The starting design is a 118-residue nanobody that lies across helices, a loop and strands of its target, an ABM domain-containing protein from Gammaproteobacteria. Every structure and binding effect described here is computed, not measured.

Target sequence: MSYQLLVEFNVKPEKLADFVEIMQGAKSAIAGAAGCNGVQVLVSEDQPNKIVLSEHWATKEQHEDYAEAMRASGAMDKMAEFLQELPVSETFLIR

Starting nanobody: QVQLVESGGGLVQAGGSLRLSCVVSGSVSSSNNYGWYRQAPGKQRELVAAILSDGVTLYVDSVKGRFTISKDNAKKTVYLQMNSLKPEDTADYFCNLAGRGGGAINVWGQGTQVTVSS

This is the structural model for those sequences.
Amino acid sequence: MSYQLLVEFNVKPEKLADFVEIMQGAKSAIAGAAGCNGVQVLVSEDQPNKIVLSEHWATKEQHEDYAEAMRASGAMDKMAEFLQELPVSETFLIR
Amino acid sequence: QVQLVESGGGLVQAGGSLRLSCVVSGSVSSSNNYGWYRQAPGKQRELVAAILSDGVTLYVDSVKGRFTISKDNAKKTVYLQMNSLKPEDTADYFCNLAGRGGGAINVWGQGTQVTVSS
């Protein structure tokens, strides 16, 4: 069963422009990954420092494979420098 | 409800290592994310490292390559391995849990003090 992952980032105001650019790169990488059926970078209208990365995966296993590859490569390791807070994640089943 | 208890802090000389533990009790969601923050005297609390529910890890530049965050699901424990410690790492270290499901939204531990002497 396919699912949607939402990852909410609360970004330091002075780093917002750089973070959005990083998210465009992440969007491109995720879009090319096996099992990705869509990905969006969302900016909150009322809270411009709140960014949501929304990912549609065909299977949980394919998402987990991508996440492991990202962890192993260290590609996202320095992203915490941009954040005020720990990201918040939630997964949804797609009916 | 959910509680986080940190341990492993202490006094260590520069260049040394410490391993912080954060024991999680209570009902948690598999979607929860965990992080370590630190707060030096007179400074704002800052996120240092995070481990997301999918296993992705994040670090600030100042600790990348020296600190490693990890999680043991069987022991319900989050770790921060701190190597090559510097006096600038001196702070209170806090474990944090973030999530929307499972009843826990934002939970903090009481902290553990790390002091790195030169």
């Amino acid at each position: 069963m396919s699912y949607q992952l939402l990852v909410e980032f609360n970004v330091k105001p002075e780093k917002l422009a750089d973070f959005v650019e990083i998210m465009q790169g992440a969007k491109s990488a995720i879009a090319g990954a096996a099992g990705c059926n869509g990905v969006q970078v969302l900016v909150s209208e009322d809270q411009p420092n709140k960014i949501v990365l929304s990912e549609h995966w065909a299977t949980k296993e394919q998402h987990e494979d991508y996440a492991e590859a990202m962890r192993a490569s260290g590609a996202m390791d320095k992203m915490a420098e941009f954040l005020q807070e720990l990201p918040v994640s939630e997964t949804f089943l797609i009916r | 409800q959910v509680q986080l208890v940190e341990s492993g802090g202490g006094l260590v000389q520069a260049g040394g290592s410490l391993r912080l533990s954060c024991v999680v009790s209570g009902s948690v969601s598999s979607s929860n994310n965990y992080g370590w923050y630190r707060q030096a005297p007179g400074k704002q609390r800052e996120l240092v490292a995070a481990i997301l529910s999918d296993g992705v890890t994040l670090y600030v530049d100042s600790v990348k390559g020296r600190f490693t965050i990890s999680k043991d699901n069987a022991k319900k424990t989050v770790y921060l391995q701190m190597n090559s410690l510097k006096p600038e790492d001196t702070a209170d270290y806090f474990c944090n849990l973030a999530g929307r499901g499972g009843g826990a939204i934002n939970v903090w531990g009481q902290g553990t003090q790390v002091t790195v002497s030169s």

Residues are numbered sequentially along each chain, not by an antibody scheme. The nanobody's CDR2 loop rests on the helices, with V56 and L58 against target M76. Binder N33, Y37, L47 and A98 gather around L86 in the target's loop. On the strands, R100 of CDR3 forms a salt bridge with target E8. This design is the first parent sequence, and a variant takes over that role only by outperforming it.

The first variant makes two swaps in CDR2, L58→Y and Y59→F, and is predicted to be severely damaging. In the parent sequence, L58 nestles among target M76, M79, A80 and P87, while Y59 shares a backbone hydrogen bond with target D77. The variant has no reliable placement. Phenylalanine could keep that backbone bond, so a bulky, polar-tipped tyrosine in the hydrophobic patch is the likelier culprit.

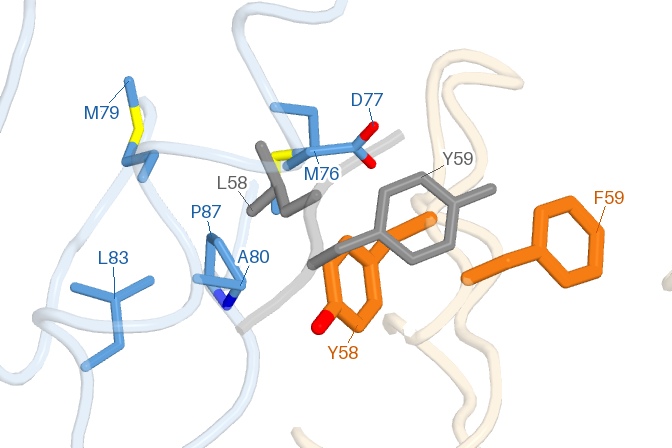
L58→Y and Y59→F beside target M76, D77, M79 and A80, with old side chains in gray, new ones in orange and target residues in blue. Dashes in these pictures mark polar contacts in a single prediction; the text goes by what most predictions agree on, which may be fewer bonds.

With S31→I and R100→Y, predicted affinity is much lower. I31 reaches target E90, and Y100 spreads over target L6, E8 and V88 through E90. However, the salt bridge to E8 is gone, and binder N33 shifts away from target L86 and P87. The added packing apparently cannot make up for these losses.

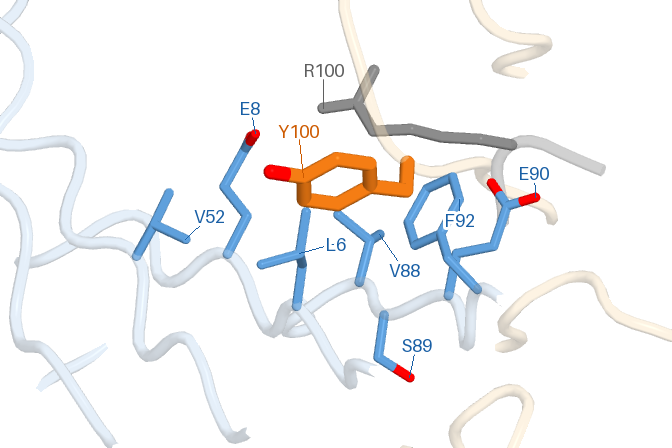
R100→Y with target L6, E8, V88, S89 and E90.

Pairing G35→F with R100→K makes the modelled interface deteriorate sharply. No dependable binding arrangement emerges, even though lysine keeps the positive charge that faces target E8. Binder G35 only grazes target L86, and a phenyl ring there may crowd a leucine that other binder residues already surround.

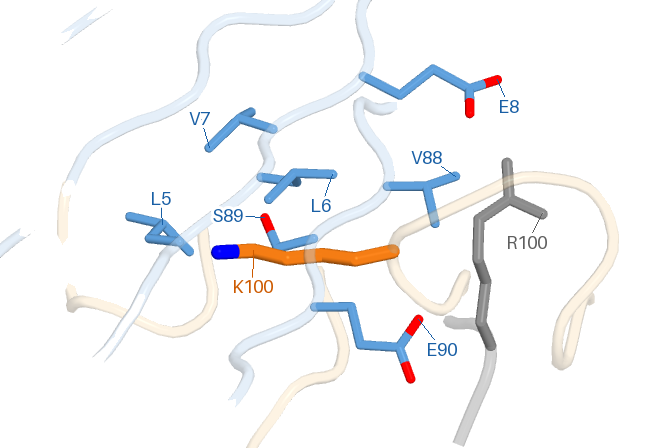
R100→K near target E8, V88 and E90, with the variant overlaid on the parent's pose.

The swaps G55→W and R100→G are predicted to be very damaging. Tryptophan finds new packing on target A67, E68 and R71, but glycine gives up the salt bridge to target E8. Hydrogen bonds from binder N33 to target S89 and from binder D54 to target H63 also disappear, so the losses span both ends of the site.

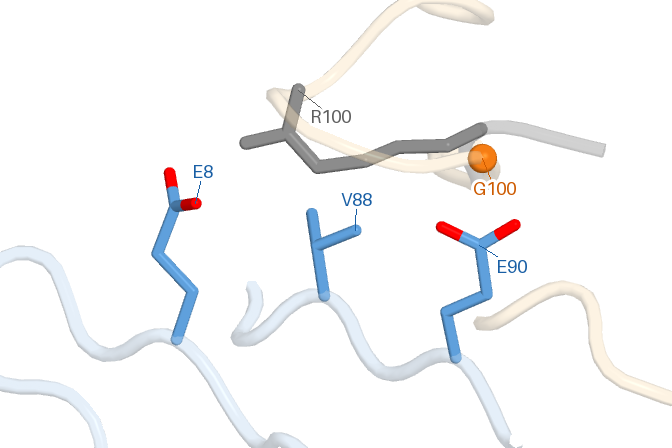
R100→G with target E8, V88 and E90.

Next come S31→G and N96→F, and predicted affinity falls steeply. The original residues make only glancing contact, S31 with target S89 and T91, and N96 with target L86. The variant cannot be placed with confidence, and those light contacts do not explain why.

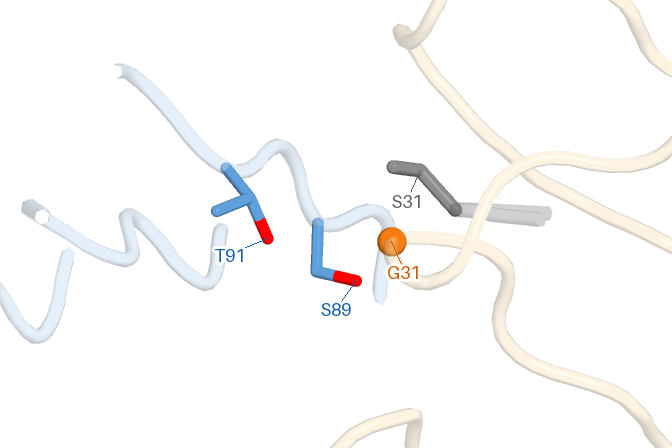
S31→G beside target S89 and T91.

When G55→S accompanies R100→Q, the modelled interface deteriorates badly. Serine, like the glycine before it, just brushes target R71. Glutamine lies against target E90 but has no charge to pair with E8, and binder N33 and D54 again lose their hydrogen bonds to target S89 and H63. This suggests that the arginine helps hold the wider interface in register.

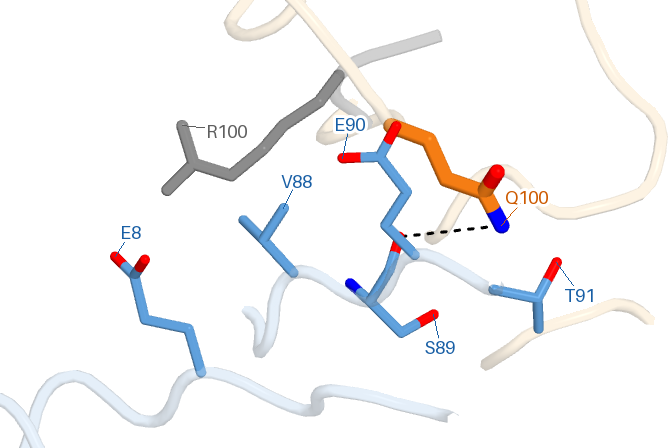
R100→Q with target E8, V88 and E90.

The combination of S31→N and L97→W is predicted to be tolerated, performing about as well as the parent sequence. N31 turns a faint contact into packing on target S89 and E90 and a hydrogen bond to T91. W97, for all its size, hardly meets target L86. The extra contacts bring no clear benefit, and neither swap is kept.

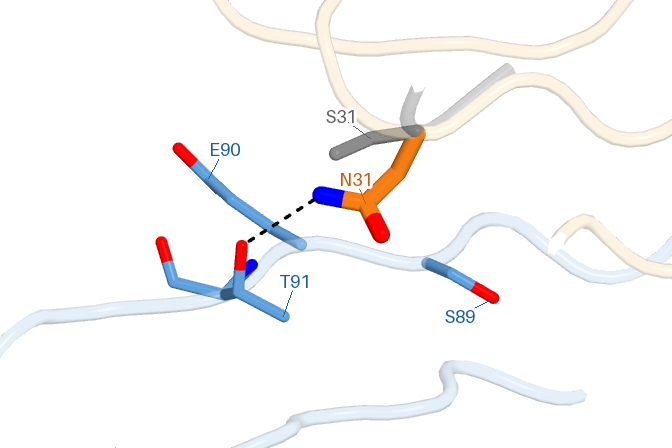
S31→N alongside target S89, E90 and T91.

Predicted affinity is lower for the variant carrying N33→S, V56→N and N106→D. The shorter S33 keeps a hydrogen bond to the backbone of target P87 but loses the contacts with L86 and S89. N56 leaves target A67 and M76 for R71, and binder position 106 makes no lasting contact either way. Thinner contacts at 33 and 56 plausibly account for the decline.

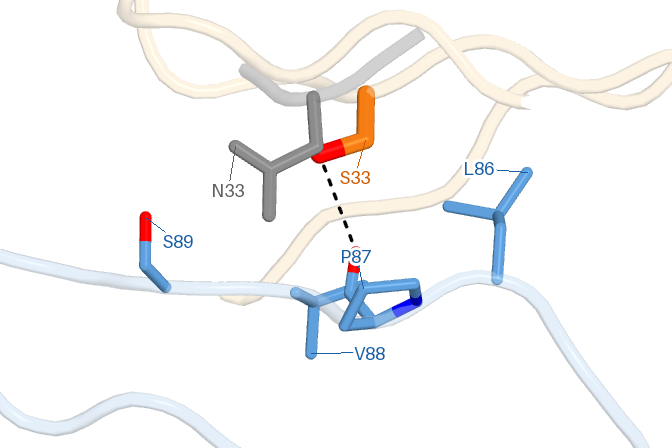
N33→S with target L86, P87, V88 and S89.

Together, G35→K, L97→Y and R100→L are predicted to be highly damaging. The nanobody finds no convincing position on the target. Leucine cannot reproduce the arginine's salt bridge to target E8, and lysine at 35 would put a long, charged chain next to the hydrophobic target L86. Either could be responsible.

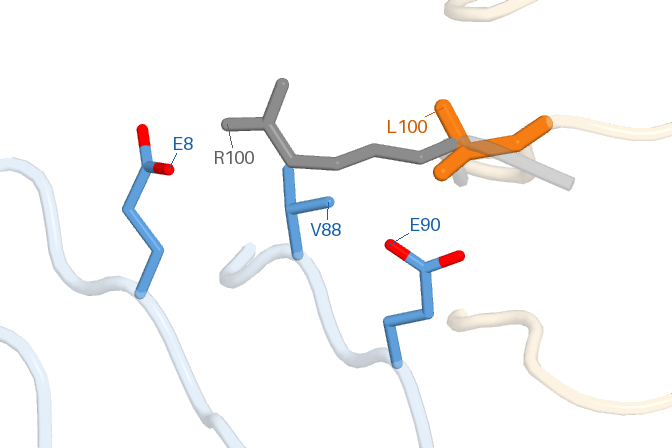
R100→L near target E8, V88 and E90, with the variant superimposed on the parent's pose.

Two neighboring swaps, G55→D and V56→K, give far lower predicted affinity. In the parent sequence, V56 sits against target A67 and M76, and G55 skims target R71. There is no trustworthy model of the new complex, but lysine seems a poor match for a nonpolar patch bordered by a positive arginine.

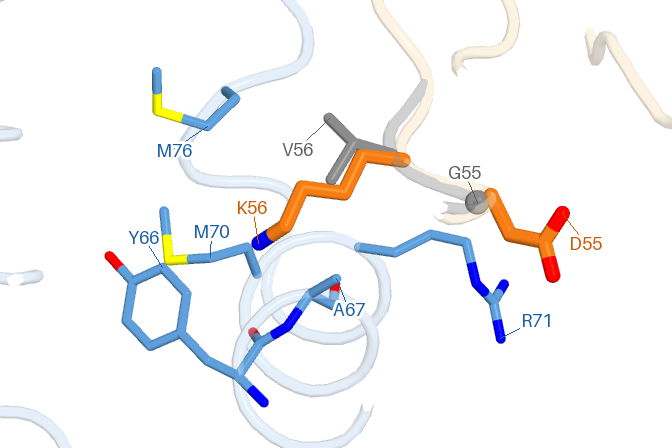
G55→D and V56→K near target A67, M70, R71 and M76, with the variant overlaid on the parent's pose.

With D54→T and V56→I, the modelled interface improves. T54 gives up the aspartate's contacts with target H63, stays against A67 and forms a hydrogen bond from its backbone to target R71. I56, one carbon larger than valine, lies against target R71 and M76. A less polar CDR2 may suit this helical surface, although the two swaps cannot be credited separately. The gain comes even as binder L58 loses target A80 and P87, and binder Y59 loses its backbone bond to target D77. This variant becomes the parent sequence.

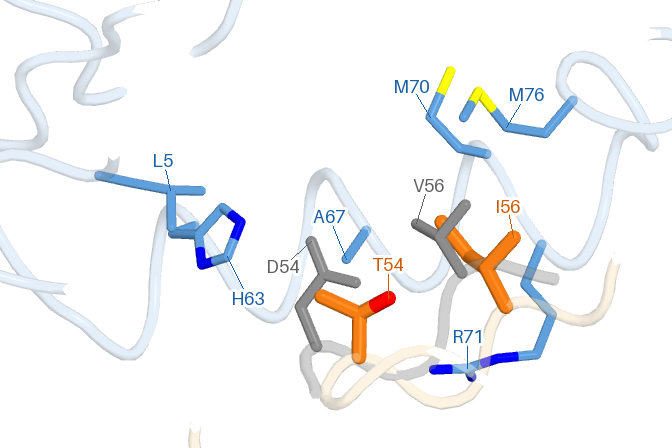
D54→T and V56→I with target H63, A67, R71 and M76.

Adding L52→K, N96→L and R100→D is predicted to be severely damaging. No reliable complex forms in the model. Binder L52 normally covers target P87, a nonpolar contact that lysine probably serves poorly. Aspartate at 100 would face the target's acidic E8 and E90, likely turning attraction into repulsion.

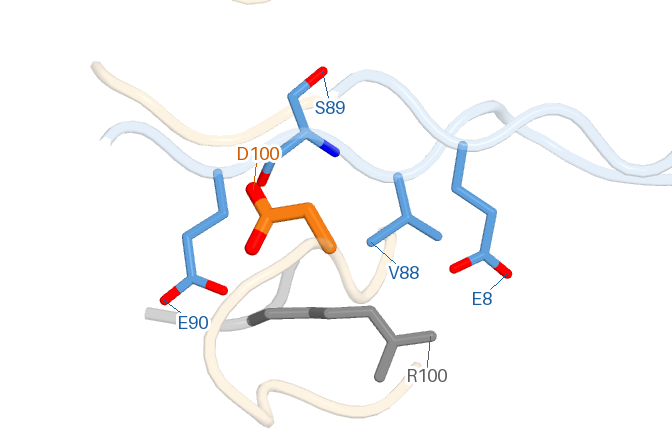
R100→D near target E8, V88 and E90, with the variant placed in the parent's pose.

The modelled interface deteriorates greatly under S31→R, I56→R and G102→L, leaving the nanobody's position uncertain. Of the three original residues, only I56 has substantial contacts, with target R71 and M76. Arginine there would bring like charges together, echoing the earlier lysine, though the other swaps may contribute.

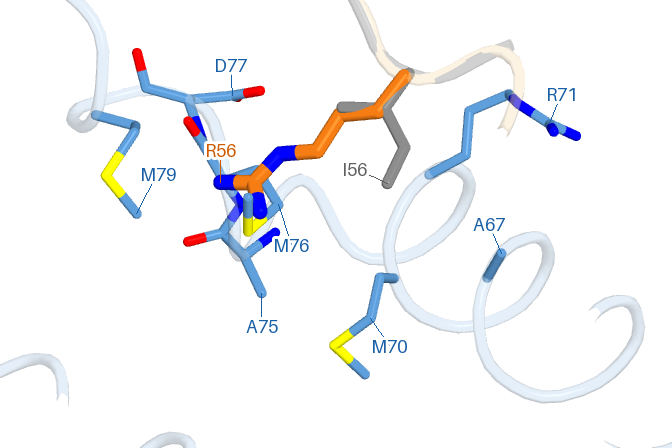
I56→R near target A67, M70, R71 and M76, with the variant superimposed on the parent's pose.

For N33→D, T54→D and I56→N, predicted affinity is much lower, and there is no credible binding arrangement. D54 merely restores the starting residue. The other swaps may matter more: aspartate at 33 lacks the amide that can donate a hydrogen bond to the backbone of target P87, and asparagine at 56 offers little hydrophobic surface to target M76.

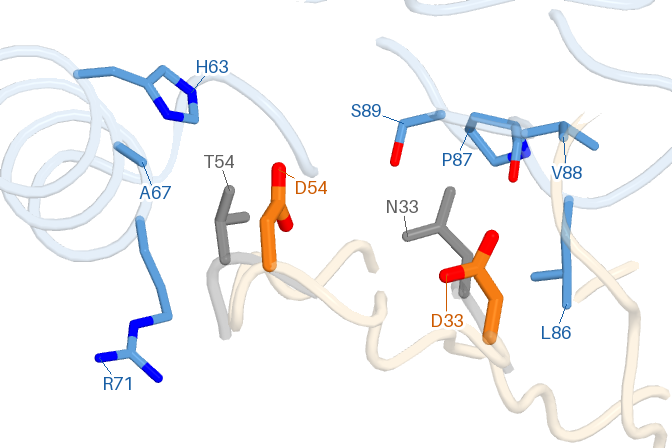
N33→D and T54→D with target H63, A67, R71, P87 and S89.

Combining L58→M with A104→L is predicted to be advantageous. Where L58 in the parent sequence reaches target M76 and M79, methionine also reaches A80 and P87. Its long, flexible chain may fit this hydrophobic patch more easily. Nearby, binder I56 adds target A67 and M70, while binder L47 gains contact with target L86. L104 only grazes target V88, so methionine is the more likely contributor, though it is not tested alone. Both swaps join the parent sequence.

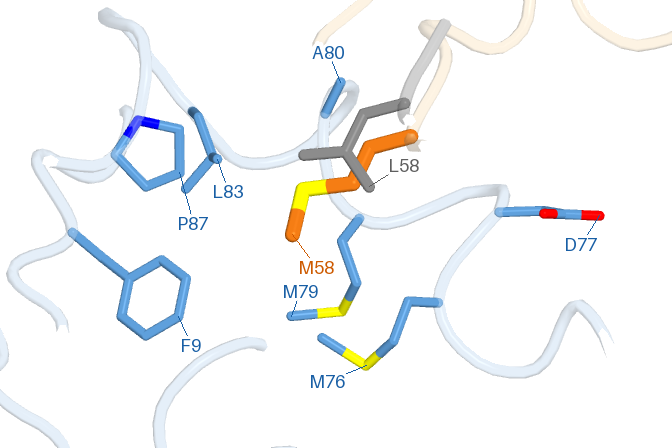
L58→M among target M76, M79, A80 and P87.

After A50→I, T57→V and A98→Y, the modelled interface deteriorates drastically. The nanobody adopts a different pose, with I50 on target I22 and G25, Y98 hydrogen bonding to the backbone of target E21 and G25, and V57 making no steady contact. Both original alanines lie by target L86, so enlarging them together may leave too little room for it.

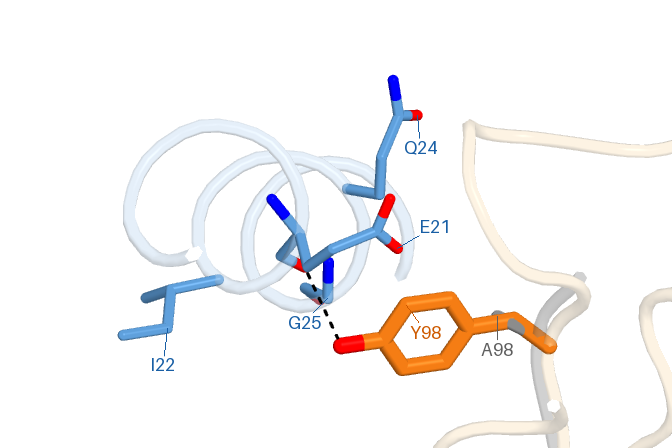
A98→Y with target E21, I22, Q24 and G25, with the parent overlaid on the variant's pose.

The swaps S31→T, S53→F and A98→K yield higher predicted affinity. S53 has no steady partner, whereas F53 lays its ring on target L5, S89 and T91. K98 keeps the alanine's contact with target L86, adds V88 and forms a salt bridge with E85. Lysine can supply both a hydrocarbon stem for packing and a charged tip. T31 remains peripheral, and binder M58 loses target P87. The new contacts point to F53, K98 or both as the source of the gain, and all three swaps are carried forward.

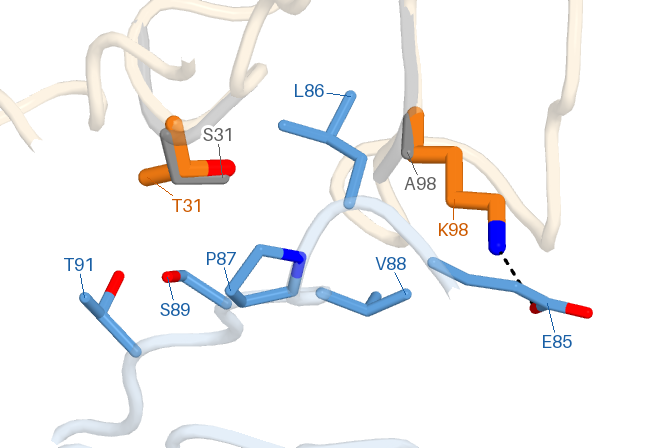
A98→K and S31→T with target E85, L86, V88, S89 and T91.

In CDR1, Y34→I and G35→L are predicted to be very damaging. Both original residues sit at the edge of contact with target L86, and the variant has no dependable placement. As with phenylalanine and lysine, a side chain at 35 may get in the way, though losing the tyrosine could also disturb the nanobody's own structure.

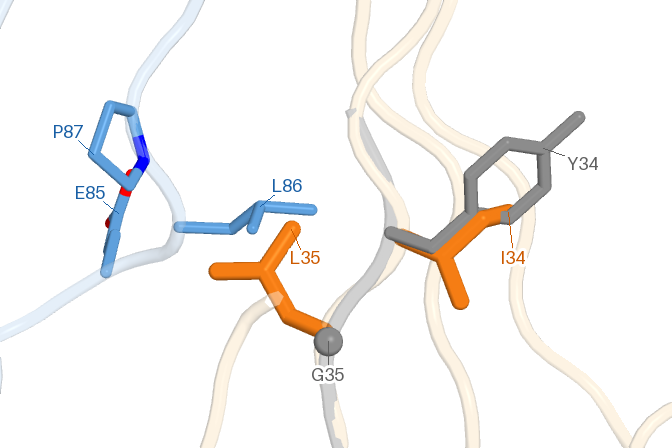
Y34→I and G35→L near target E85, L86 and P87, with the variant placed in the parent's pose.

With N33→L, L97→F and G99→N, predicted affinity is far lower. L33 lies along target L86 through S89 but cannot make the asparagine's hydrogen bonds to P87 and S89. F97 scarcely meets target L86, and N99 has no steady partner. Covering polar groups without bonding to them may be costly, and replacing G99 could also reshape CDR3.

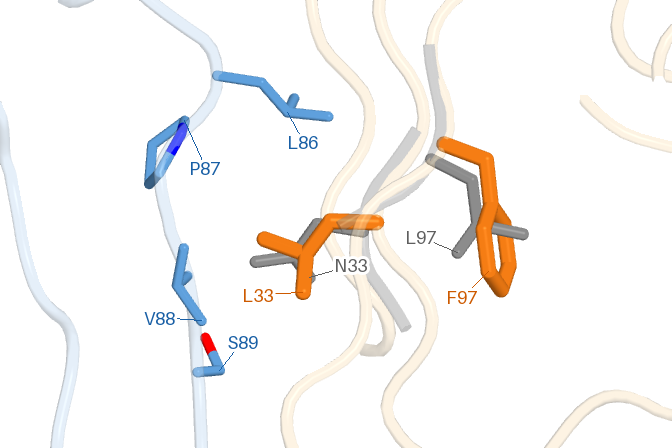
N33→L and L97→F with target L86, P87, V88 and S89.

The best design overall carries S31→T, S53→F, D54→T, V56→I, L58→M, A98→K and A104→L. Its interface is modelled with confidence, and it is predicted to be far better than the starting nanobody.

Final nanobody: QVQLVESGGGLVQAGGSLRLSCVVSGSVSSTNNYGWYRQAPGKQRELVAAILFTGITMYVDSVKGRFTISKDNAKKTVYLQMNSLKPEDTADYFCNLKGRGGGLINVWGQGTQVTVSS

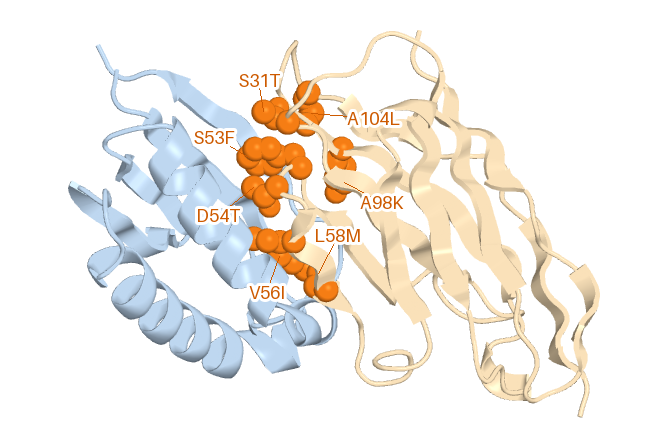
The whole final complex, with the target in pale blue, the binder in pale orange and side chains that differ from the start as orange spheres.

Since every variant combines swaps, the preferences of single positions remain inferences. On the target's helices, the predictions favor hydrophobic, nonaromatic side chains: isoleucine at binder position 56 and methionine at 58, covering the patch around target M76, with threonine at 54 beside them. On the strands and adjoining loop, they favor an aromatic ring at binder position 53 over target L5, S89 and T91, and positive charges facing the acidic residues, with K98 at target E85 and R100 at target E8. Between these regions, they favor keeping binder N33 for its hydrogen bonds to target P87 and S89, along with the packing of binder Y37 and L47 on target L86 and of binder L52 on target P87.

The predictions disfavor every variant that replaces binder R100 or N33, puts a side chain on G35, or makes position 56 polar or charged. Extra bulk around target L86 also looks risky, although a slender lysine fits at binder position 98. Overall, they favor adding packing while leaving the salt bridge to target E8 and the hydrogen bonds of binder N33 in place.